Target, the bacterial cold shock protein CspD: MAEGKIKRVTDKGFGFIETDSGSDMFFHSSALEGVNYDDLREGQLVSYNVGSGPKGPRAENVQLLED

Starting nanobody: QVQLQESGGGLVQPGGSLRLSCAASGFTFSSYNLSWVRQAPEKGLEWVSTIGSKNGTTYYKDSVKGRFTVSRDNAKNTLYLQMNSLKPEDAAQYYCARLPNGVLVIEDYEDLLRGQGTQVTVSS

Computed backbone of the complex, before any changes:
């Protein structure tokens, strides 16, 4: 379980989470749990698990951290 | 000019080990996330591992996790892949790749900055 901030949300159904290392972690809208993609905003805190996809690591189980 | 040159491939038996190297030049090596990708005969390119530039955090495809270790030596501008417990499905042409600034994934395999590759063959 990792935490990060939403850095970019594209109009193509994917985005990026800013990690502690300063690199951007890719996520697809299908990885979201408990939040609609259209409701995401830059700067929101999220938790996620690191998984893998055909093009590299990606965030899975992405959830907003409301607190 | 950006150059990436892979080496260290060869023929091994199942269960064997190889260490791949990738010599880099023409860019600020320490500033880029780097990946290993591979291509088996009649298959597309497949991501294997990524190593980050800042913290050196490593990521692996599930099927190689625990068997492969990616590392980098910024003083020598060199990326490594230690491959242990090799299986027939690991046989492929292996490429090192420079990722776009700031990202950990390959955005487009057709535009991927990579070398010419080094062949890994695992005999049965």
């Amino acid at each position: 379980m990792a935490e990060g901030k939403i850095k970019r949300v594209t109009d193509k159904g994917f985005g990026f989470i800013e990690t502690d290392s300063g690199s951007d972690m890719f996520f697809h809208s299908s990885a979201l749990e408990g939040v609609n993609y259209d409701d995401l905003r830059e700067g929101q805190l999220v938790s996620y698990n690191v998984g893998s996809g055909p093009k590299g690591p990606r965030a899975e189980n992405v959830q907003l951290l409301e607190d | 000019q950006v150059q990436l040159q892979e080496s260290g491939g060869g023929l091994v038996q199942p269960g064997g080990s190889l260490r791949l190297s990738c010599a880099a030049s023409g860019f600020t090596f320490s500033s880029y996330n780097l990946s290993w990708v591979r291509q088996a005969p009649e298959k597309g390119l497949e991501w294997v591992s990524t190593i980050g530039s800042k913290n050196g955090t490593t990521y692996y495809k599930d099927s190689v996790k625990g068997r492969f270790t990616v590392s980098r030596d910024n003083a020598k501008n060199t990326l490594y892949l230690q491959m242990n417990s090799l299986k027939p499905e690991d046989a492929a042409q292996y490429y090192c790749a420079r990722l776009p600034n700031g990202v950990l994934v390959i955005e487009d395999y057709e535009d991927l900055l990579r070398g010419q590759g080094t062949q890994v063959t695992v005999s049965s």

The site spans two stretches of CspD, Ser21 to Phe26 and Val50 to Pro57, each part strand and part loop. The nanobody's CDR3 bridges them, forming backbone hydrogen bonds with target Asp24 and Lys55. CDR1 and CDR2 lie alongside, and framework Trp47 rests against target Lys55, Gly56 and Pro57. Numbering is sequential along each chain and follows no antibody scheme. All structures and binding effects described here are computed and await experimental testing.

## Mutant 1: Y59R

Tyr59 in CDR2 lies against a nonpolar patch formed by target Met25, Val50 and Pro57. Substituting arginine is predicted to be strongly deleterious, and the starting design remains the current lead. No reliable binding geometry emerges, possibly because a flexible, charged side chain is a poor replacement for a ring on this surface.

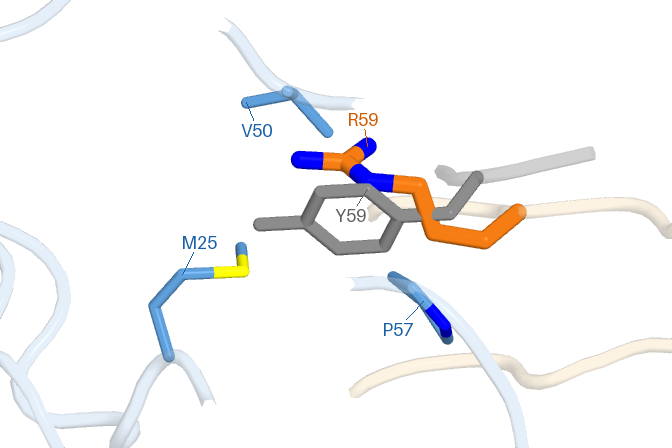
Y59R beside target Met25, Val50 and Pro57, with the old side chain gray, the new one orange and target residues blue. Only one of the repeated predictions is pictured each time, with dashes for its possible hydrogen bonds; the discussion ignores those that don't recur across predictions.

## Mutant 2: Y59L/Y109D

Leucine replaces Tyr59 at the same patch, while aspartate replaces CDR3 Tyr109, which hydrogen-bonds to the backbone of target Pro54. Computed binding goes down sharply, and the pair is discarded. The complex again cannot be modelled with confidence. Hydrophobicity alone may be insufficient at position 59, but the new aspartate could also be responsible.

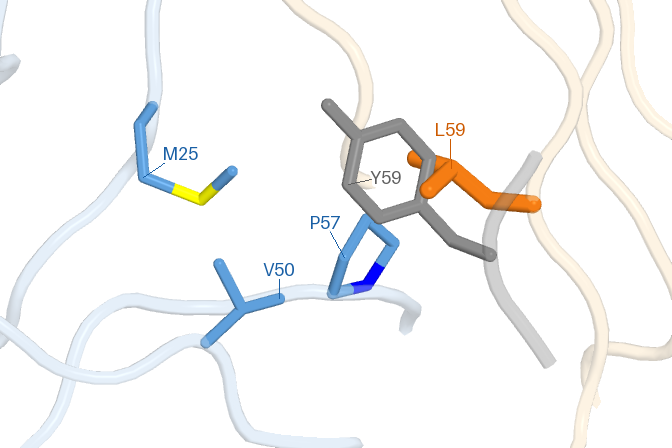
Y59L with target Met25, Val50 and Pro57.

## Mutant 3: I106M

The main chain of CDR3 Ile106 hydrogen-bonds to that of target Lys55. Methionine here is predicted to be deleterious and is not retained. Met106 only grazes Lys55, and binder Tyr109 shifts from target Pro54 to Lys55. Isoleucine's β-branched side chain may help hold the backbone in its bonding conformation.

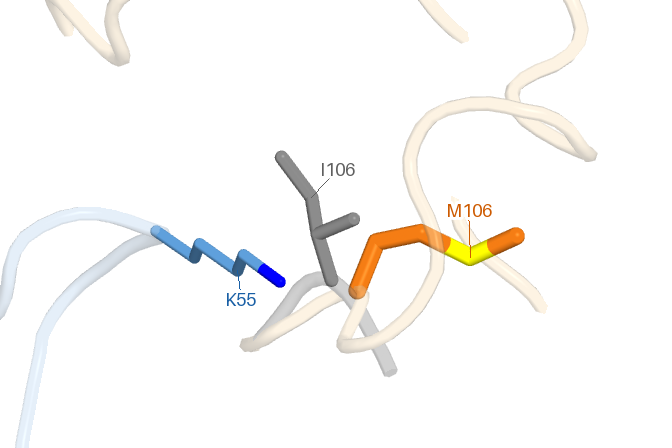
I106M with target Lys55.

## Mutant 4: V103R/Y109W

In CDR3, Val103 makes marginal contact with target Phe16 and Asp24, and Tyr109 bonds to the target's Pro54 backbone. With both replaced, computed binding goes up, making this mutant the current lead. Arg103 lies against Phe16 and forms a salt bridge with Asp24, despite the nearby positive charges of target Lys7 and Arg8. Trp109 trades the hydrogen bond for packing against target Lys55. Either substitution could contribute to the gain.

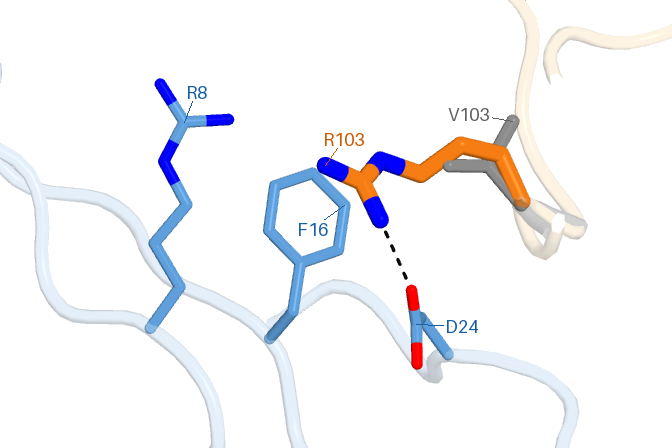
V103R with target Arg8, Phe16 and Asp24.

## Mutant 5: G52S/R103S

Serine replaces both CDR2 Gly52, which has no persistent target contact, and Arg103, the partner of target Phe16 and Asp24. The combination is predicted to be deleterious and is dropped. Ser52 brushes target Ser23, Ser103 disengages, and binder Glu107 loses its backbone hydrogen bond to target Lys55. Losing the arginine's interactions is the likeliest cause.

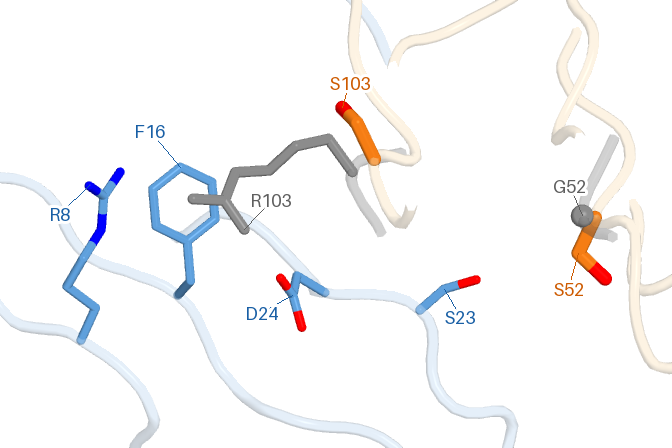
R103S and G52S with target Arg8, Phe16, Ser23 and Asp24.

## Mutant 6: N55T/Y59T

Two CDR2 residues become threonine: Asn55, which now only skims target Ser21, and Tyr59 on the nonpolar patch. Computed binding goes down steeply, so the current lead stands. Thr55 behaves much as asparagine does, whereas Thr59 reaches target Pro57 but neither Met25 nor Val50. Threonine is probably too small to cover the patch.

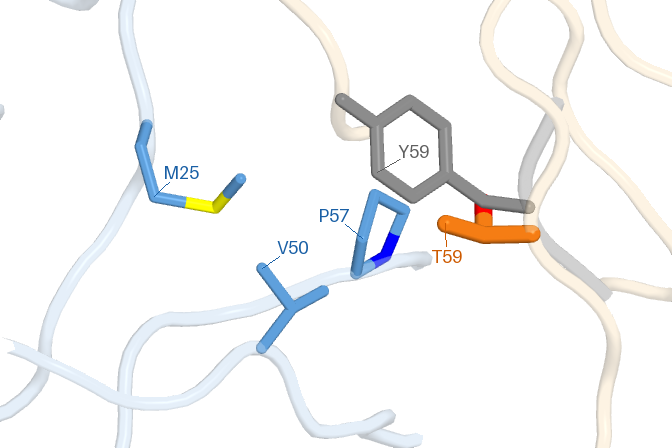
Y59T with target Met25, Val50 and Pro57.

## Mutant 7: G52N

Binder Gly52, without a stable target partner, becomes asparagine. The substitution is predicted to be neutral and is not carried forward. Asn52 hydrogen-bonds to target Ser21 and Ser23, while binder Tyr59 loses contact with target Met25. The new bonds may merely repay the cost of separating these polar groups from water.

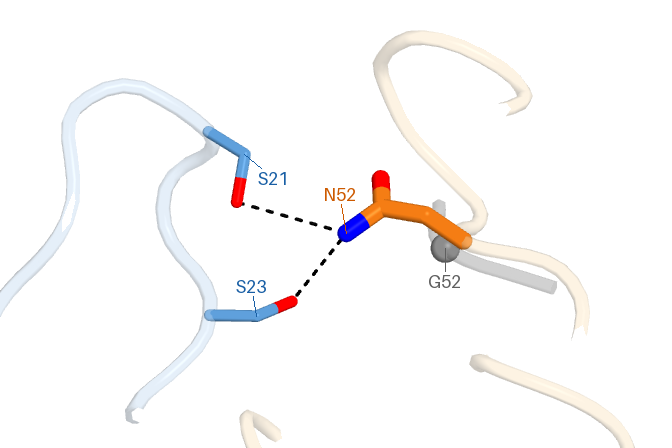
G52N with target Ser21 and Ser23.

## Mutant 8: L104Q

CDR3 Leu104 sits against target Ser23 and Met25. With glutamine in its place, computed binding goes down, and leucine stays. Gln104 keeps the Ser23 contact and hydrogen-bonds to the backbone of target Asp24, but leaves Met25, and binder Val105 parts from target Pro57. The polar bond apparently cannot compensate for the lost nonpolar packing.

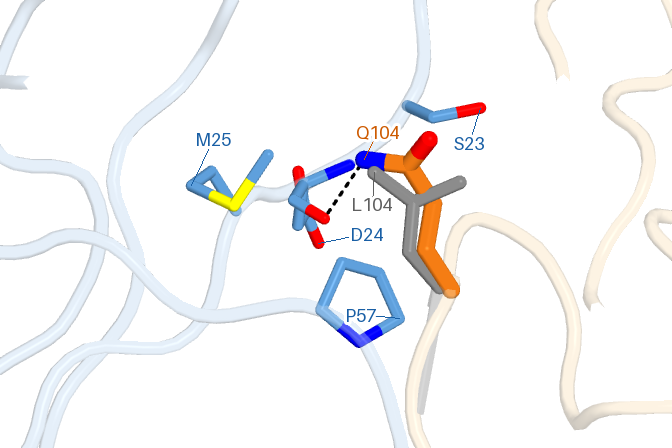
L104Q with target Ser23, Asp24, Met25 and Pro57.

## Mutant 9: R103T

Binder Arg103, which engages target Phe16 and Asp24, is now replaced on its own. Threonine is predicted to be deleterious, leaving the current lead in place. Thr103 makes no lasting target contact, supporting the inference that this position needs length and positive charge.

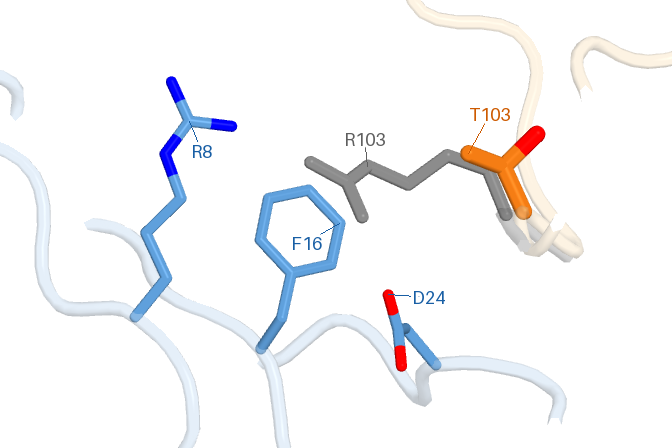
R103T with target Arg8, Phe16 and Asp24.

## Mutant 10: L34M/V105M

CDR1 Leu34 has no consistent target contact, whereas CDR3 Val105 nestles among target Phe26, Lys55, Gly56 and Pro57. Methionine at both positions is predicted to be beneficial, and the mutant becomes the current lead. Met34 remains unengaged. Met105 keeps the valine's partners except Pro57, and binder Ile106 gains packing against Lys55. The longer, flexible side chain may let CDR3 settle more closely, although an indirect effect of Met34 cannot be excluded.

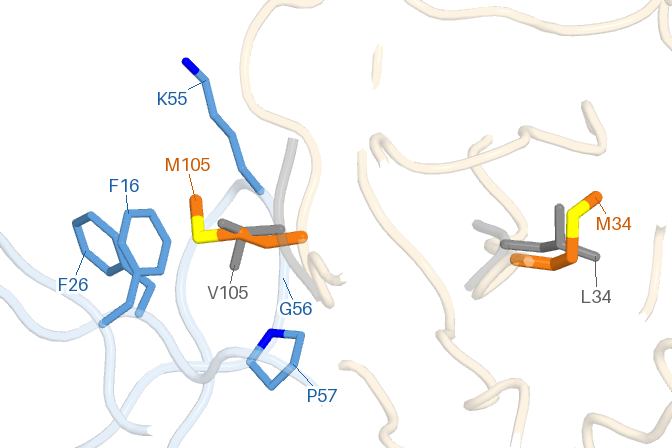
V105M and L34M with target Phe16, Phe26, Lys55, Gly56 and Pro57.

## Mutant 11: N33D/G102E

CDR1 Asn33 hydrogen-bonds to target Ser23, and CDR3 Gly102 pairs backbone to backbone with target Asp24. When both become acidic, computed binding goes down by a large margin, and neither substitution is kept. Both hydrogen bonds survive, and Glu102 forms a salt bridge with target Lys7, but its carboxylate also approaches Asp24. Repulsion there, or the cost of partly burying Asp33, may dominate.

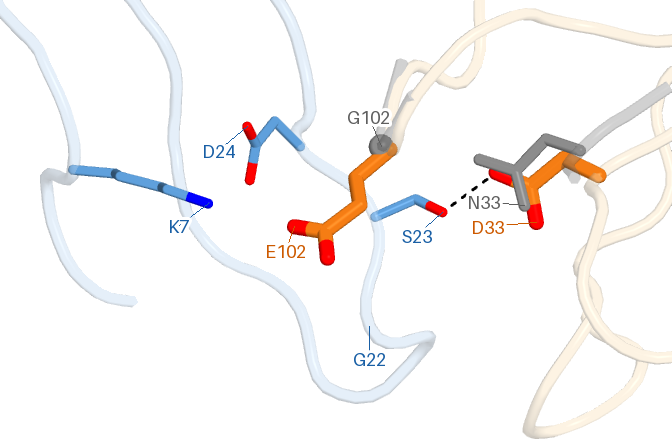
G102E and N33D with target Lys7, Gly22, Ser23 and Asp24.

## Mutant 12: G52N/N101K

Neither CDR2 Gly52 nor CDR3 Asn101 contacts the target steadily. Computed binding is essentially unchanged by the pair, which is set aside. Asn52 again bonds to target Ser21 and Ser23, while Lys101 finds no partner. Extra hydrogen bonds to these serines seem to offer little.

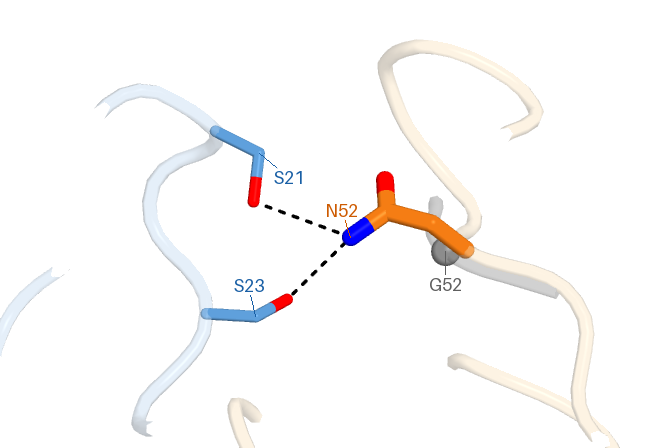
G52N with target Ser21 and Ser23.

## Mutant 13: T57V

CDR2 Thr57, which lacks a regular target contact, becomes the similarly shaped valine. This is predicted to be neutral, and threonine is retained. Val57 is equally uninvolved, suggesting that the hydroxyl matters little to the interface.

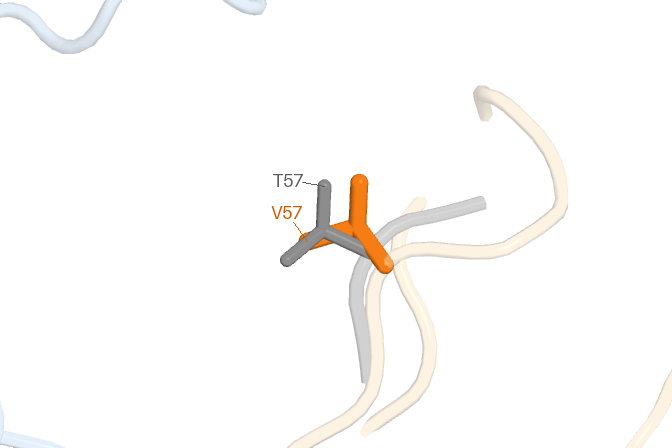
T57V, with no target residue near enough to be drawn.

## Mutant 14: K54H/R103K

CDR2 Lys54 lightly touches target Ser21, and binder Arg103 engages target Phe16 and Asp24. The double substitution is predicted to be neutral and is not adopted. His54 rests on Ser21, and binder Leu104 gains contact with Asp24. Lys103 preserves the Phe16 packing and the salt bridge, so either long, basic side chain appears to serve.

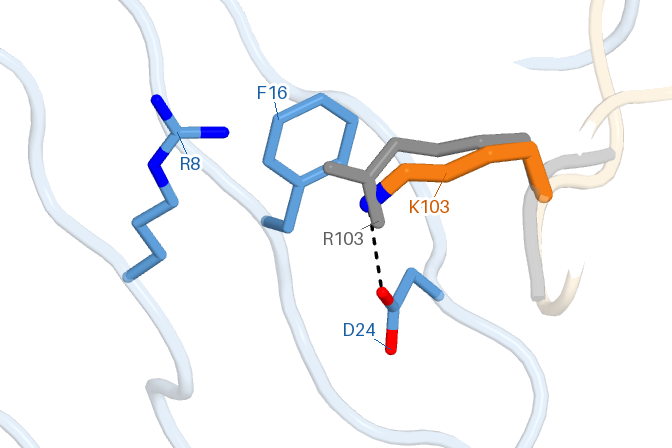
R103K with target Arg8, Phe16 and Asp24.

## Mutant 15: P100E

Pro100 in CDR3 has no sustained contact with the target. Computed binding goes up with glutamate, and this mutant takes over as the current lead. Glu100 has no steady partner either, but binder Leu104 gains packing and a main-chain hydrogen bond with target Asp24. Removing proline's conformational restriction plausibly lets the loop align better with the target strand.

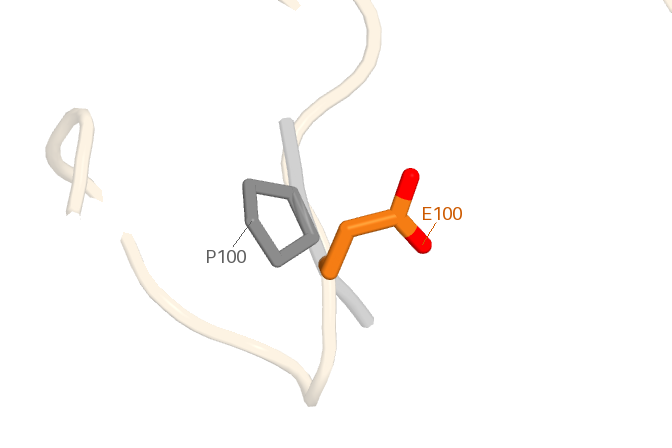
P100E, with no target residue within drawing range.

## Mutant 16: Y59M/G102Y

Binder Tyr59 covers target Met25, Val50 and Pro57, while binder Gly102 bonds to the backbone of target Asp24. Replacing both is predicted to be deleterious, and the current lead is kept. Met59 contacts only Pro57. Tyr102 preserves its backbone bond, but binder Leu104 loses its own to Asp24, and binder Met105 leaves target Lys55. Poorer coverage of the patch and crowding of CDR3 may both contribute.

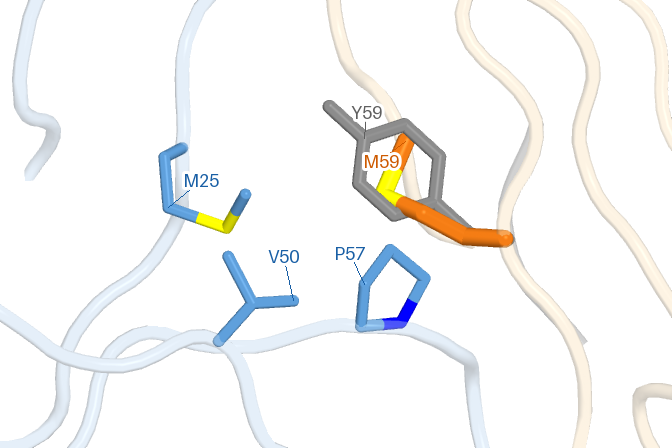
Y59M with target Met25, Val50 and Pro57.

## The resulting design

The best design is mutant 15, which carries L34M/P100E/V103R/V105M/Y109W. It is predicted to bind far better than the starting nanobody, and its interface is modelled with confidence.

Final sequence: QVQLQESGGGLVQPGGSLRLSCAASGFTFSSYNMSWVRQAPEKGLEWVSTIGSKNGTTYYKDSVKGRFTVSRDNAKNTLYLQMNSLKPEDAAQYYCARLENGRLMIEDWEDLLRGQGTQVTVSS

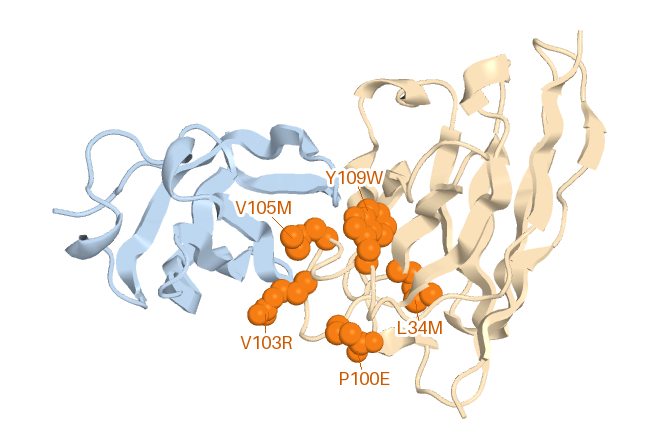
The final complex, with the target pale blue, the binder pale orange and side chains that differ from the start as orange spheres.

The predictions favor a binder whose CDR3 backbone bonds to target Asp24 and Lys55. Within that loop, they favor a long, basic residue at 103 for target Phe16 and Asp24, leucine at 104 against target Met25, and isoleucine at 106. Met105 against target Phe26 and Trp109 against target Lys55 belong to the preferred combination, though neither is tested alone, and glutamate is preferred to proline at 100. Outside CDR3, tyrosine is the best-supported choice at 59 for covering target Met25, Val50 and Pro57, with binder Asn33, Trp47 and the backbone of Tyr60 supplying further contacts.

The predictions disfavor arginine at binder position 59, short polar residues at 103 and glutamine at 104. Paired substitutions also argue against smaller, nonaromatic residues at 59, acidic or bulky replacements for Gly102, and aspartate at 33. Additional hydrogen bonds to target Ser21 and Ser23 bring no computed benefit.